Q: The target is a Holliday junction resolvase, with this sequence: MANAMKRKGDAYERVLRDYFRRHGFTDCERTKAGYERDAGDLHLSRTRNGPRVIVQAKDVRTPDWSGWLAGLRAQVDEAGAEVGFIVNKRSRPGKTPLHLAVMPLEQFTDLLIRAGYQDAGNRAGEWIE

The starting design is a 63-residue minibinder: MSELKITIEIKPAKLKNGKPYYYIEINFKDPENNGVLILVPGDLEDEEYVKRVAEMLKRIFGV

Predicted complex (target, then binder):
């Protein structure tokens, strides 16, 4: 019945897996069996205790940002991951598709802080003037 | 010619019940690539928070 839809979803997952592997996530794999509930489509930064990062692939035309992220939260919990995000393929007639990264705003903010982009103003009195 | 162009916009969306909320869309464009980041706040009713975060992101990305 829905074999073409399954092949479409599987194809996008493989494209994303290969992309992540090329960009330094060489252990990126499609989610393995053994979870009681949905644990996302791809696992990245995998450890003996599970993935630190999961990805959910969405190859659908109409976005449901808030609903998709609610589902992602449950997948992150099931996987025991630290970070999760969605990659949404947006096909465009006659043009290269876009690949949207979708995540909670607060998670992205935390990632920026970990990368050192937080405002140094709270610490400015220690090193300026 | 690898000129990265970044834009940051606040955009509206609707819940299933029709209530509006706002999210941030960041576009990363260069001649070879086109990236898009969608950031949805945990508190869907706090528009002023989204504005403050968008201003912070503009400073970080230099836009």
């Amino acid at each position: 019945m829905a074999n073409a839809m399954k092949r479409k979803g599987d194809a996008y997952e493989r494209v994303l897996r290969d992309y992540f592997r090329r960009h330094g996530f060489t252990d990126c794999e499609r989610t393995k069996a053994g979870y009681e509930r949905d644990a996302g489509d791809l696992h990245l930064s995998r450890t003996r205790n599970g993935p630190r990062v999961i990805v959910q692939a969405k190859d659908v035309r109409t976005p449901d940002w808030s609903g998709w992220l609610a589902g992602l939260r449950a997948q992150v919990d099931e996987a025991g991951a630290e970070v999760g995000f969605i990659v949404n393929k947006r096909s465009r007639p006659g043009k290269t598709p876009l690949h949207l990264a979708v995540m909670p705003l607060e998670q992205f903010t935390d990632l920026l802080i970990r990368a050192g982009y937080q405002d140094a103003g709270n610490r400015a009195g220690e090193w300026i003037e | 010619m690898s000129e990265l162009k970044i834009t940051i916009e606040i955009k509206p969306a609707k819940l299933k019940n029709g209530k509006p909320y706002y999210y941030i869309e960041i576009n990363f464009k260069d001649p070879e690539n086109n990236g898009v980041l969608i950031l949805v706040p945990g508190d869907l009713e706090d528009e002023e928070y989204v504005k403050r975060v968008a201003e912070m992101l503009k400073r970080i990305f230099g836009v």

How does it sit on the target?

A: Its third strand pairs with a target strand, with backbone hydrogen bonds from binder Val36, Ile38 and Val40 to target Ala101, Met103 and Leu105. Flanking side chains meet a largely hydrophobic surface. Every residue discussed from position 64 upward is the target's; lower numbers are the binder's. All structures and binding outcomes here are computed, with none measured experimentally.

Q: The first round is p.Asn33Val/p.Val53Gln. Asn33 has no consistent target contact, while Val53 rests on Leu105. Does this variant outperform the start?

A: Yes, it is predicted to, and it becomes the parent, the design that further substitutions build on. Val33 makes no lasting contact and Gln53 stays on Leu105. Elsewhere, Lys16 gains a salt bridge to target Asp64, and Phe61 meets Phe108. These may help, but neither substitution can be credited alone.

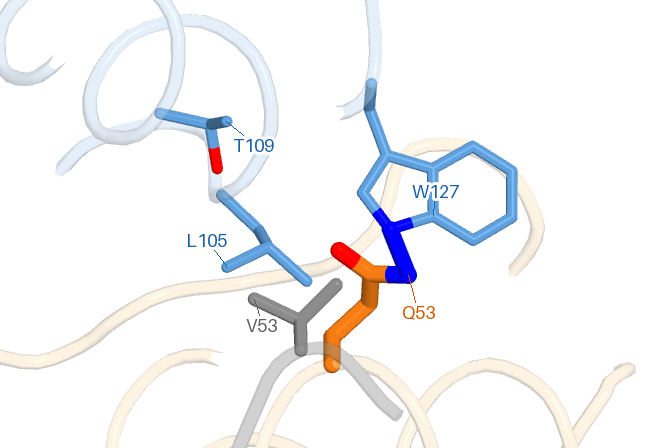
The p.Val53Gln site, with the old side chain gray, the new one orange, and target Leu105, Thr109 and Trp127 blue. Here and below, any dashes link polar atoms that lie close in one sampled model; the discussion ignores those that don't recur across predictions.

Q: Val40 lies against target Trp65 and Leu69. Does p.Val40Phe make the association less stable?

A: Yes, far less stable in the prediction, so the parent stays. No reliable binding arrangement emerges, perhaps because the ring is too bulky to let the strands pair.

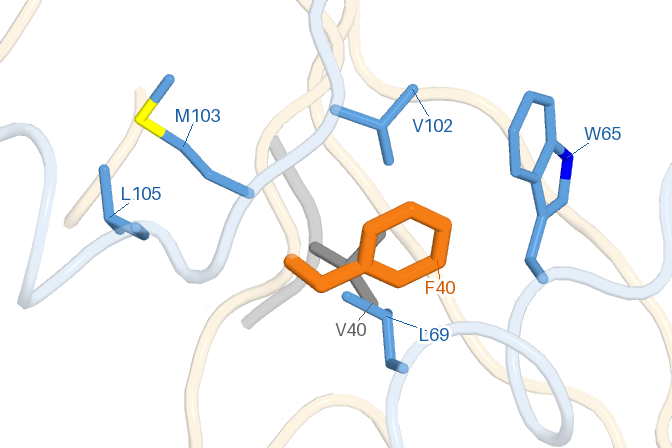
Binder p.Val40Phe beside target Trp65, Leu69 and Val102.

Q: Val36 touches target Leu100, and Ile38 touches Trp65, Leu100 and Val102. Is p.Val36Thr/p.Ile38Val a stronger or weaker binder?

A: Weaker, as modelled, and it is dropped. Thr36 preserves valine's contacts, but Val38 no longer reaches Leu100, and the Lys16 salt bridge disappears. Added polarity or reduced hydrophobic bulk could be responsible.

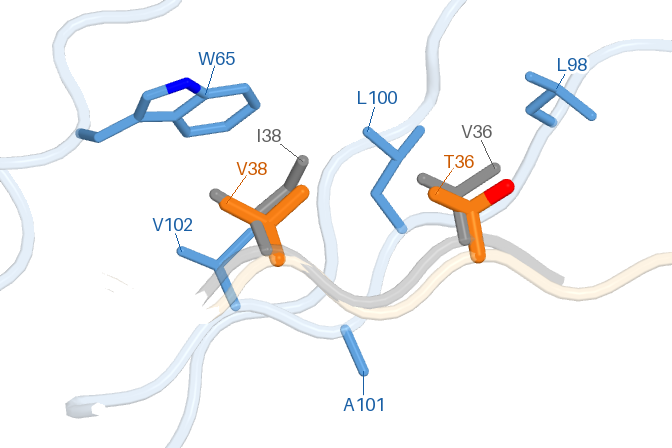
Binder p.Val36Thr/p.Ile38Val with target Trp65, Leu100 and Val102.

Q: In the adjoining loop, Pro41 grazes target Leu105 and Glu106, and the Gly42 backbone hydrogen-bonds to Glu106. Would p.Pro41Asn/p.Gly42Lys disrupt binding?

A: Yes, severe disruption is predicted, and the parent stands. The variant cannot be placed with confidence. Proline's rigidity and glycine's access to unusual backbone angles may both shape this loop.

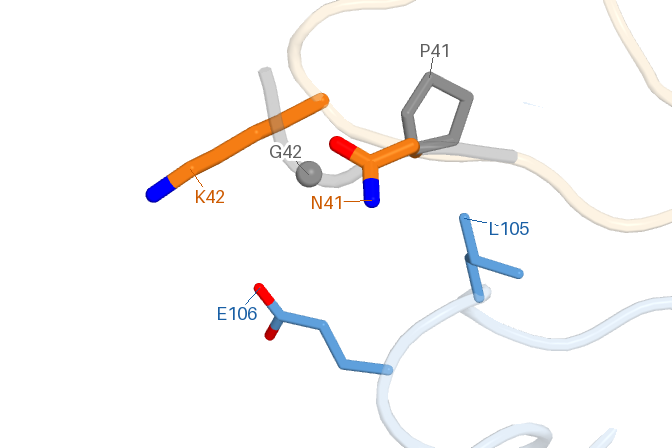
Binder p.Pro41Asn/p.Gly42Lys near target Leu105 and Glu106.

Q: Leu15 brushes target Ser66, and Gln53 sits on Leu105. Does p.Leu15Asp/p.Gln53Ser outperform the parent?

A: It does in the prediction, and both substitutions carry forward. The new residues keep the same partners. Leu44 now settles against Ser66, while the Lys16 salt bridge and Tyr49's hydrogen bond to Glu106 are lost. This trade does not clearly explain the gain.

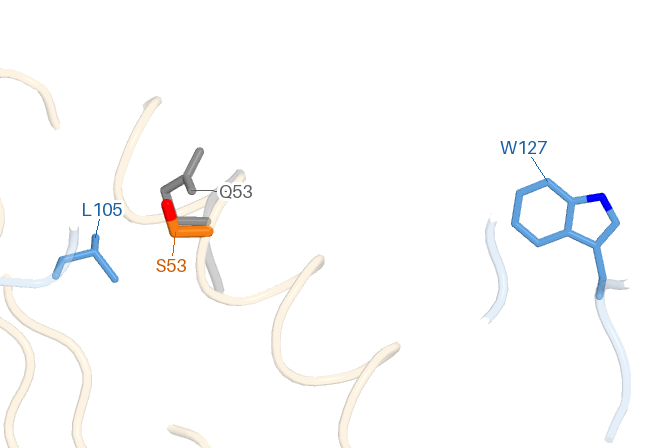
Binder p.Gln53Ser with target Leu105 and Trp127.

Q: With Leu44 now against target Ser66, does p.Leu44His destabilize the complex?

A: Yes, computed stability falls sharply, so leucine stays. His44 hardly reaches Ser66. Target Trp65 loses its hydrogen bond with Tyr23 and its contact with Val40, and Tyr49 leaves Leu105. Pro41 moves onto Leu105 and Tyr49 bonds to Glu106, apparently without compensating. Leucine may help seat the loop.

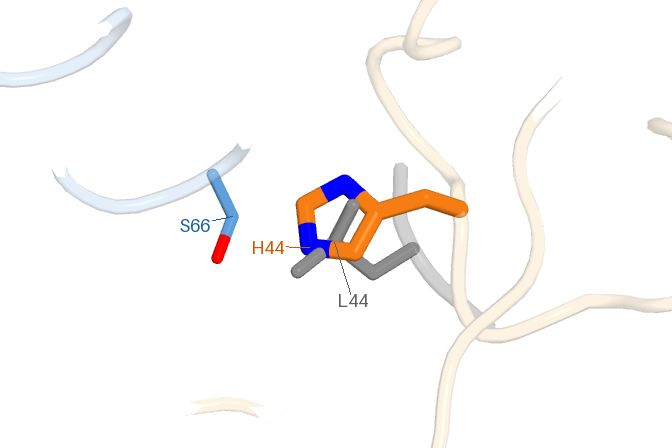
Binder p.Leu44His next to target Ser66.

Q: Pro41 only skims target Leu105 and Glu106. Is p.Pro41Gly stronger or weaker than the parent?

A: Much weaker by prediction, and it is set aside. Gly41 skims the same residues, but Trp65 again loses the Tyr23 hydrogen bond and Val40 contact. Proline probably holds its neighbours in position by restricting the backbone.

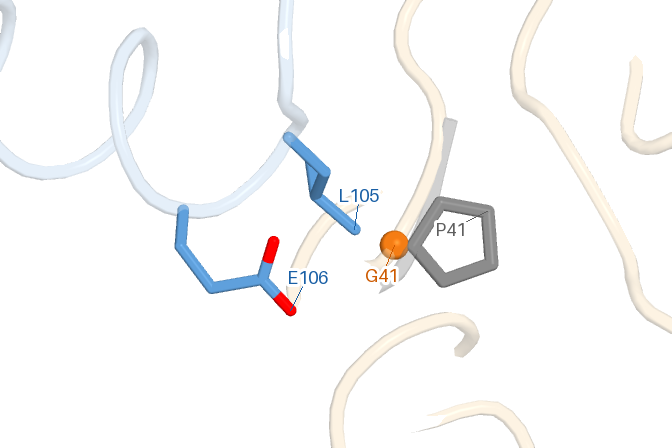
Binder p.Pro41Gly beside target Leu105 and Glu106.

Q: Arg59, on the helix, has no regular partner on the target. Would p.Arg59Gln disrupt binding?

A: No, modelled binding looks undisturbed, and the parent is retained. Gln59 also lacks a partner, which likely explains the tolerance.

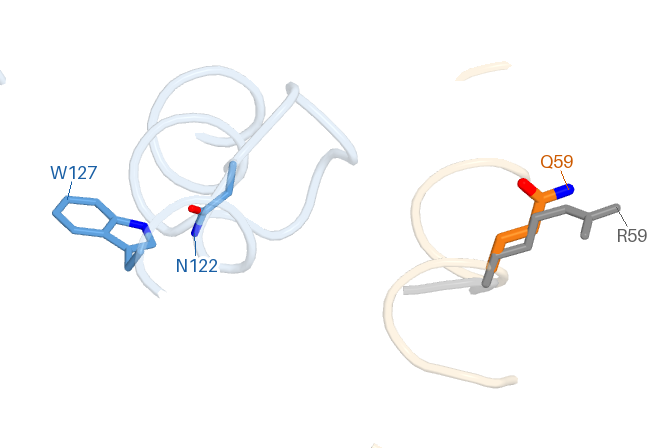
Binder p.Arg59Gln with target Asn122 and Trp127.

Q: Tyr23 lies against target Trp65 and hydrogen-bonds to it, while Ile60 meets Tyr117. Does p.Tyr23Thr/p.Ile60Leu outperform the parent?

A: No, predicted performance is on par, so neither is kept. Thr23 touches Trp65 without the hydrogen bond, and Leu60 reaches Leu112 as well as Tyr117. Among other shifts, Ala13 gains contact with Trp65 as Val40 loses it. Gains and losses may cancel.

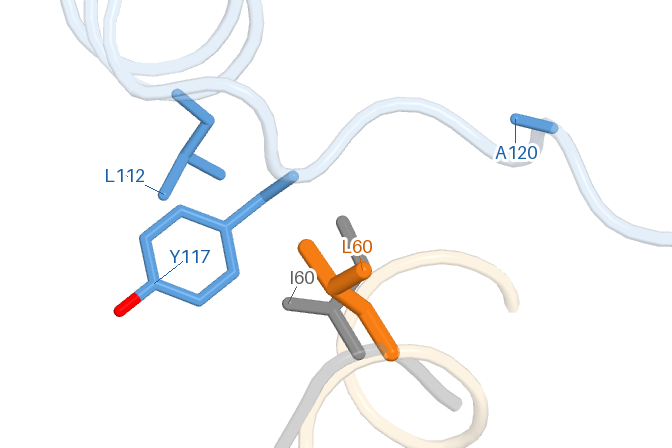
Binder p.Ile60Leu among target Leu112, Tyr117 and Ala120.

Q: Asn34, early in the pairing strand, lightly touches target Arg92 and the stretch from Thr96 to His99. Does p.Asn34Glu make the association less stable?

A: No, it is predicted to become more stable, and this is the new parent. Glu34 forms a salt bridge with Arg92 and lies against Leu98. Its extra length and negative charge appear well suited to that arginine.

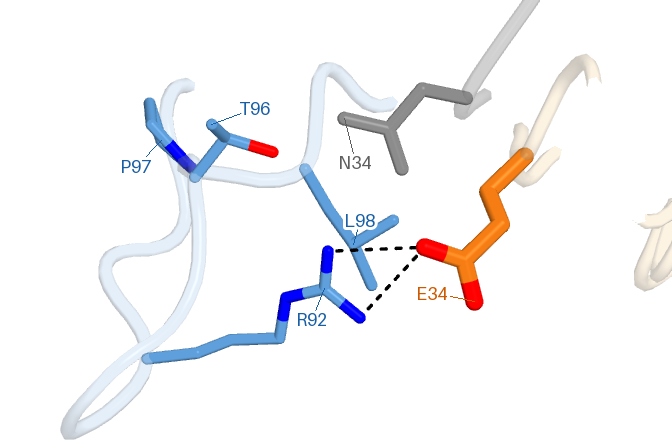
Binder p.Asn34Glu with target Arg92, Thr96, Pro97 and Leu98.

Q: Then p.Glu34Lys/p.Val36Thr replaces that bridging glutamate and the valine on target Leu100. Stronger or weaker?

A: Far weaker, as computed, so the parent holds. Lys34 has no steady partner, while Thr36 keeps valine's contacts. Losing the salt bridge and putting a positive charge near Arg92 is a plausible cause, though threonine may contribute.

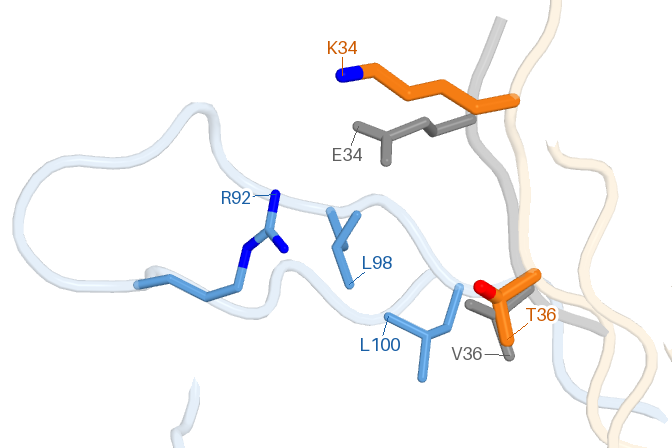
Binder p.Glu34Lys/p.Val36Thr near target Arg92, Leu98 and Leu100.

Q: Asp15 grazes target Ser66, and Leu39 nestles among Met103, Leu105 and Phe108. Would p.Asp15Asn/p.Leu39Phe disrupt binding?

A: Yes, badly according to the prediction, and it is discarded. There is no dependable structure to inspect. Phenylalanine may overcrowd leucine's site, but its effect is not isolated.

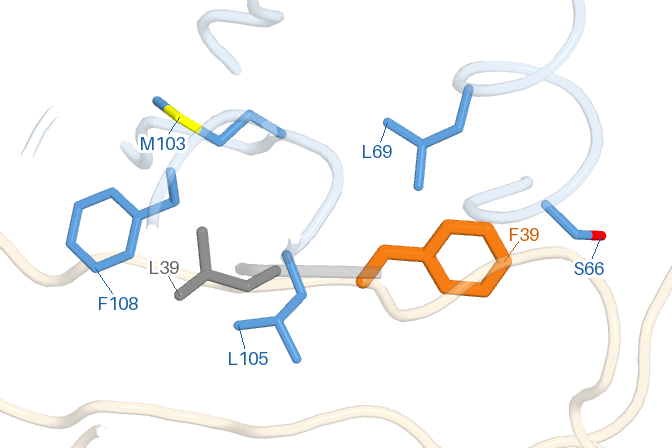
Binder p.Leu39Phe with target Met103, Leu105 and Phe108.

Q: Tyr23 still touches and bonds to target Trp65, and Met56 just reaches Thr109. Does p.Tyr23His/p.Met56Ala outperform the parent?

A: No, it is expected to underperform and is not kept. His23 touches Trp65 without the hydrogen bond, and Tyr21 loses its bond to the Ser66 backbone. New contacts, including Ala56 on Trp127, seem insufficient. Since the Thr23 variant also lost the Trp65 bond and stayed level, that loss is an incomplete explanation.

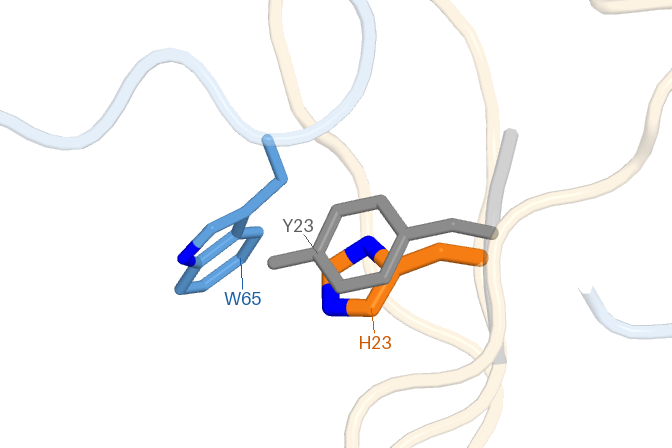
Binder p.Tyr23His beside target Trp65.

Q: Val36 rests on target Leu100, and the helix's Tyr49 on Leu105 and Glu106. Does p.Val36Leu/p.Tyr49Ser make the association less stable?

A: Yes, the predicted loss is large, leaving the parent unchanged. No convincing placement is found. Leucine favors strands less than valine does, and serine lacks tyrosine's broad surface, so either could matter.

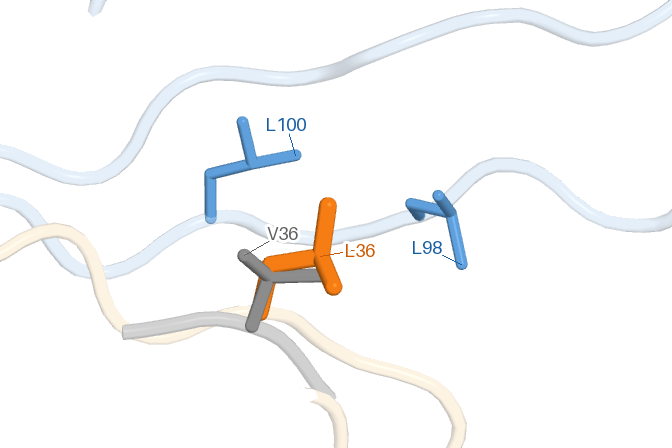
Binder p.Val36Leu near target Leu98 and Leu100.

Q: Ile24 and Leu39 both contact target Leu105, with Leu39 also on Met103 and Phe108. Is p.Ile24Val/p.Leu39Phe stronger or weaker?

A: Much weaker in the prediction, and it too is dropped. Both variants containing Phe39 lack a trustworthy arrangement, which suggests crowding, although each carries a second substitution.

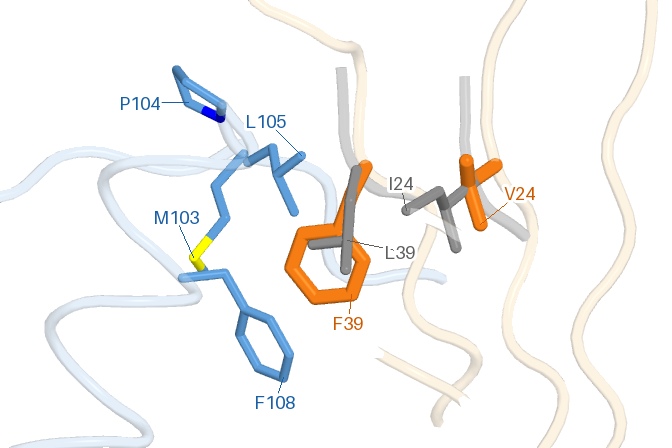
Binder p.Ile24Val/p.Leu39Phe with target Met103, Pro104, Leu105 and Phe108.

Q: Ile38 covers target Trp65, Leu100 and Val102, while Leu39 faces Met103, Leu105 and Phe108. Would p.Ile38Val/p.Leu39Val disrupt binding?

A: Yes, modelled binding suffers greatly, and the parent remains. The strands still pair, but Val38 loses Leu100 and Val39 loses Met103. Despite some gains elsewhere, Ile24 also leaves Leu105, Leu44 leaves Ser66, and Tyr23's hydrogen bond goes. The shorter side chains probably underfill the interface.

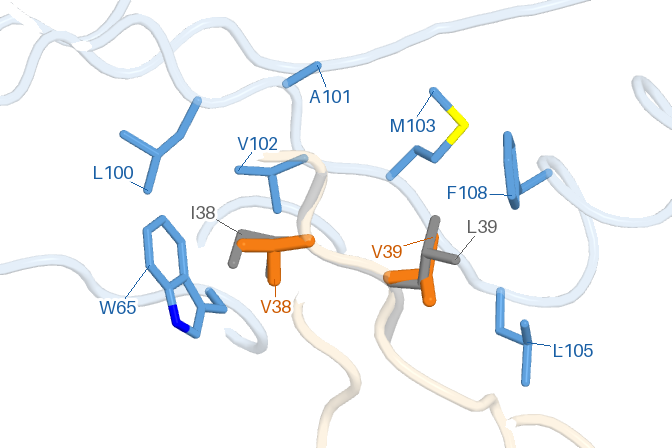
Binder p.Ile38Val/p.Leu39Val against target Trp65, Leu100, Val102, Met103 and Phe108.

Q: Which design ranks best overall?

A: The one carrying p.Leu15Asp/p.Asn33Val/p.Asn34Glu/p.Val53Ser, predicted to bind far better than the start through a confidently modelled interface: MSELKITIEIKPAKDKNGKPYYYIEINFKDPEVEGVLILVPGDLEDEEYVKRSAEMLKRIFGV

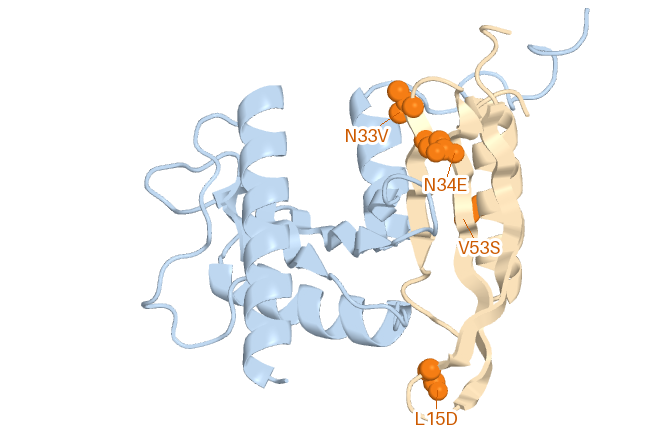
The final complex, with the target pale blue, the binder pale orange, and side chains that differ from the start as orange spheres.

Q: What does this target want from a binder?

A: The predictions favor a strand paired with target Ala101 through Leu105 and lined with closely fitting hydrophobic side chains: Val36 on Leu100, Ile38 and Val40 around Trp65, and Leu39 among Met103, Leu105 and Phe108. They also favor glutamate at 34 facing Arg92, and a loop retaining Pro41 and Leu44. Gly42 and Tyr49 look worth keeping, though, like positions 36, 38 and 39, they change only in paired substitutions. Position 59 tolerates glutamine.

The predictions argue against aromatic bulk at 39 or 40, shortening 38 and 39 together, a flexible residue at 41, histidine at 44, and probably a positive charge at 34.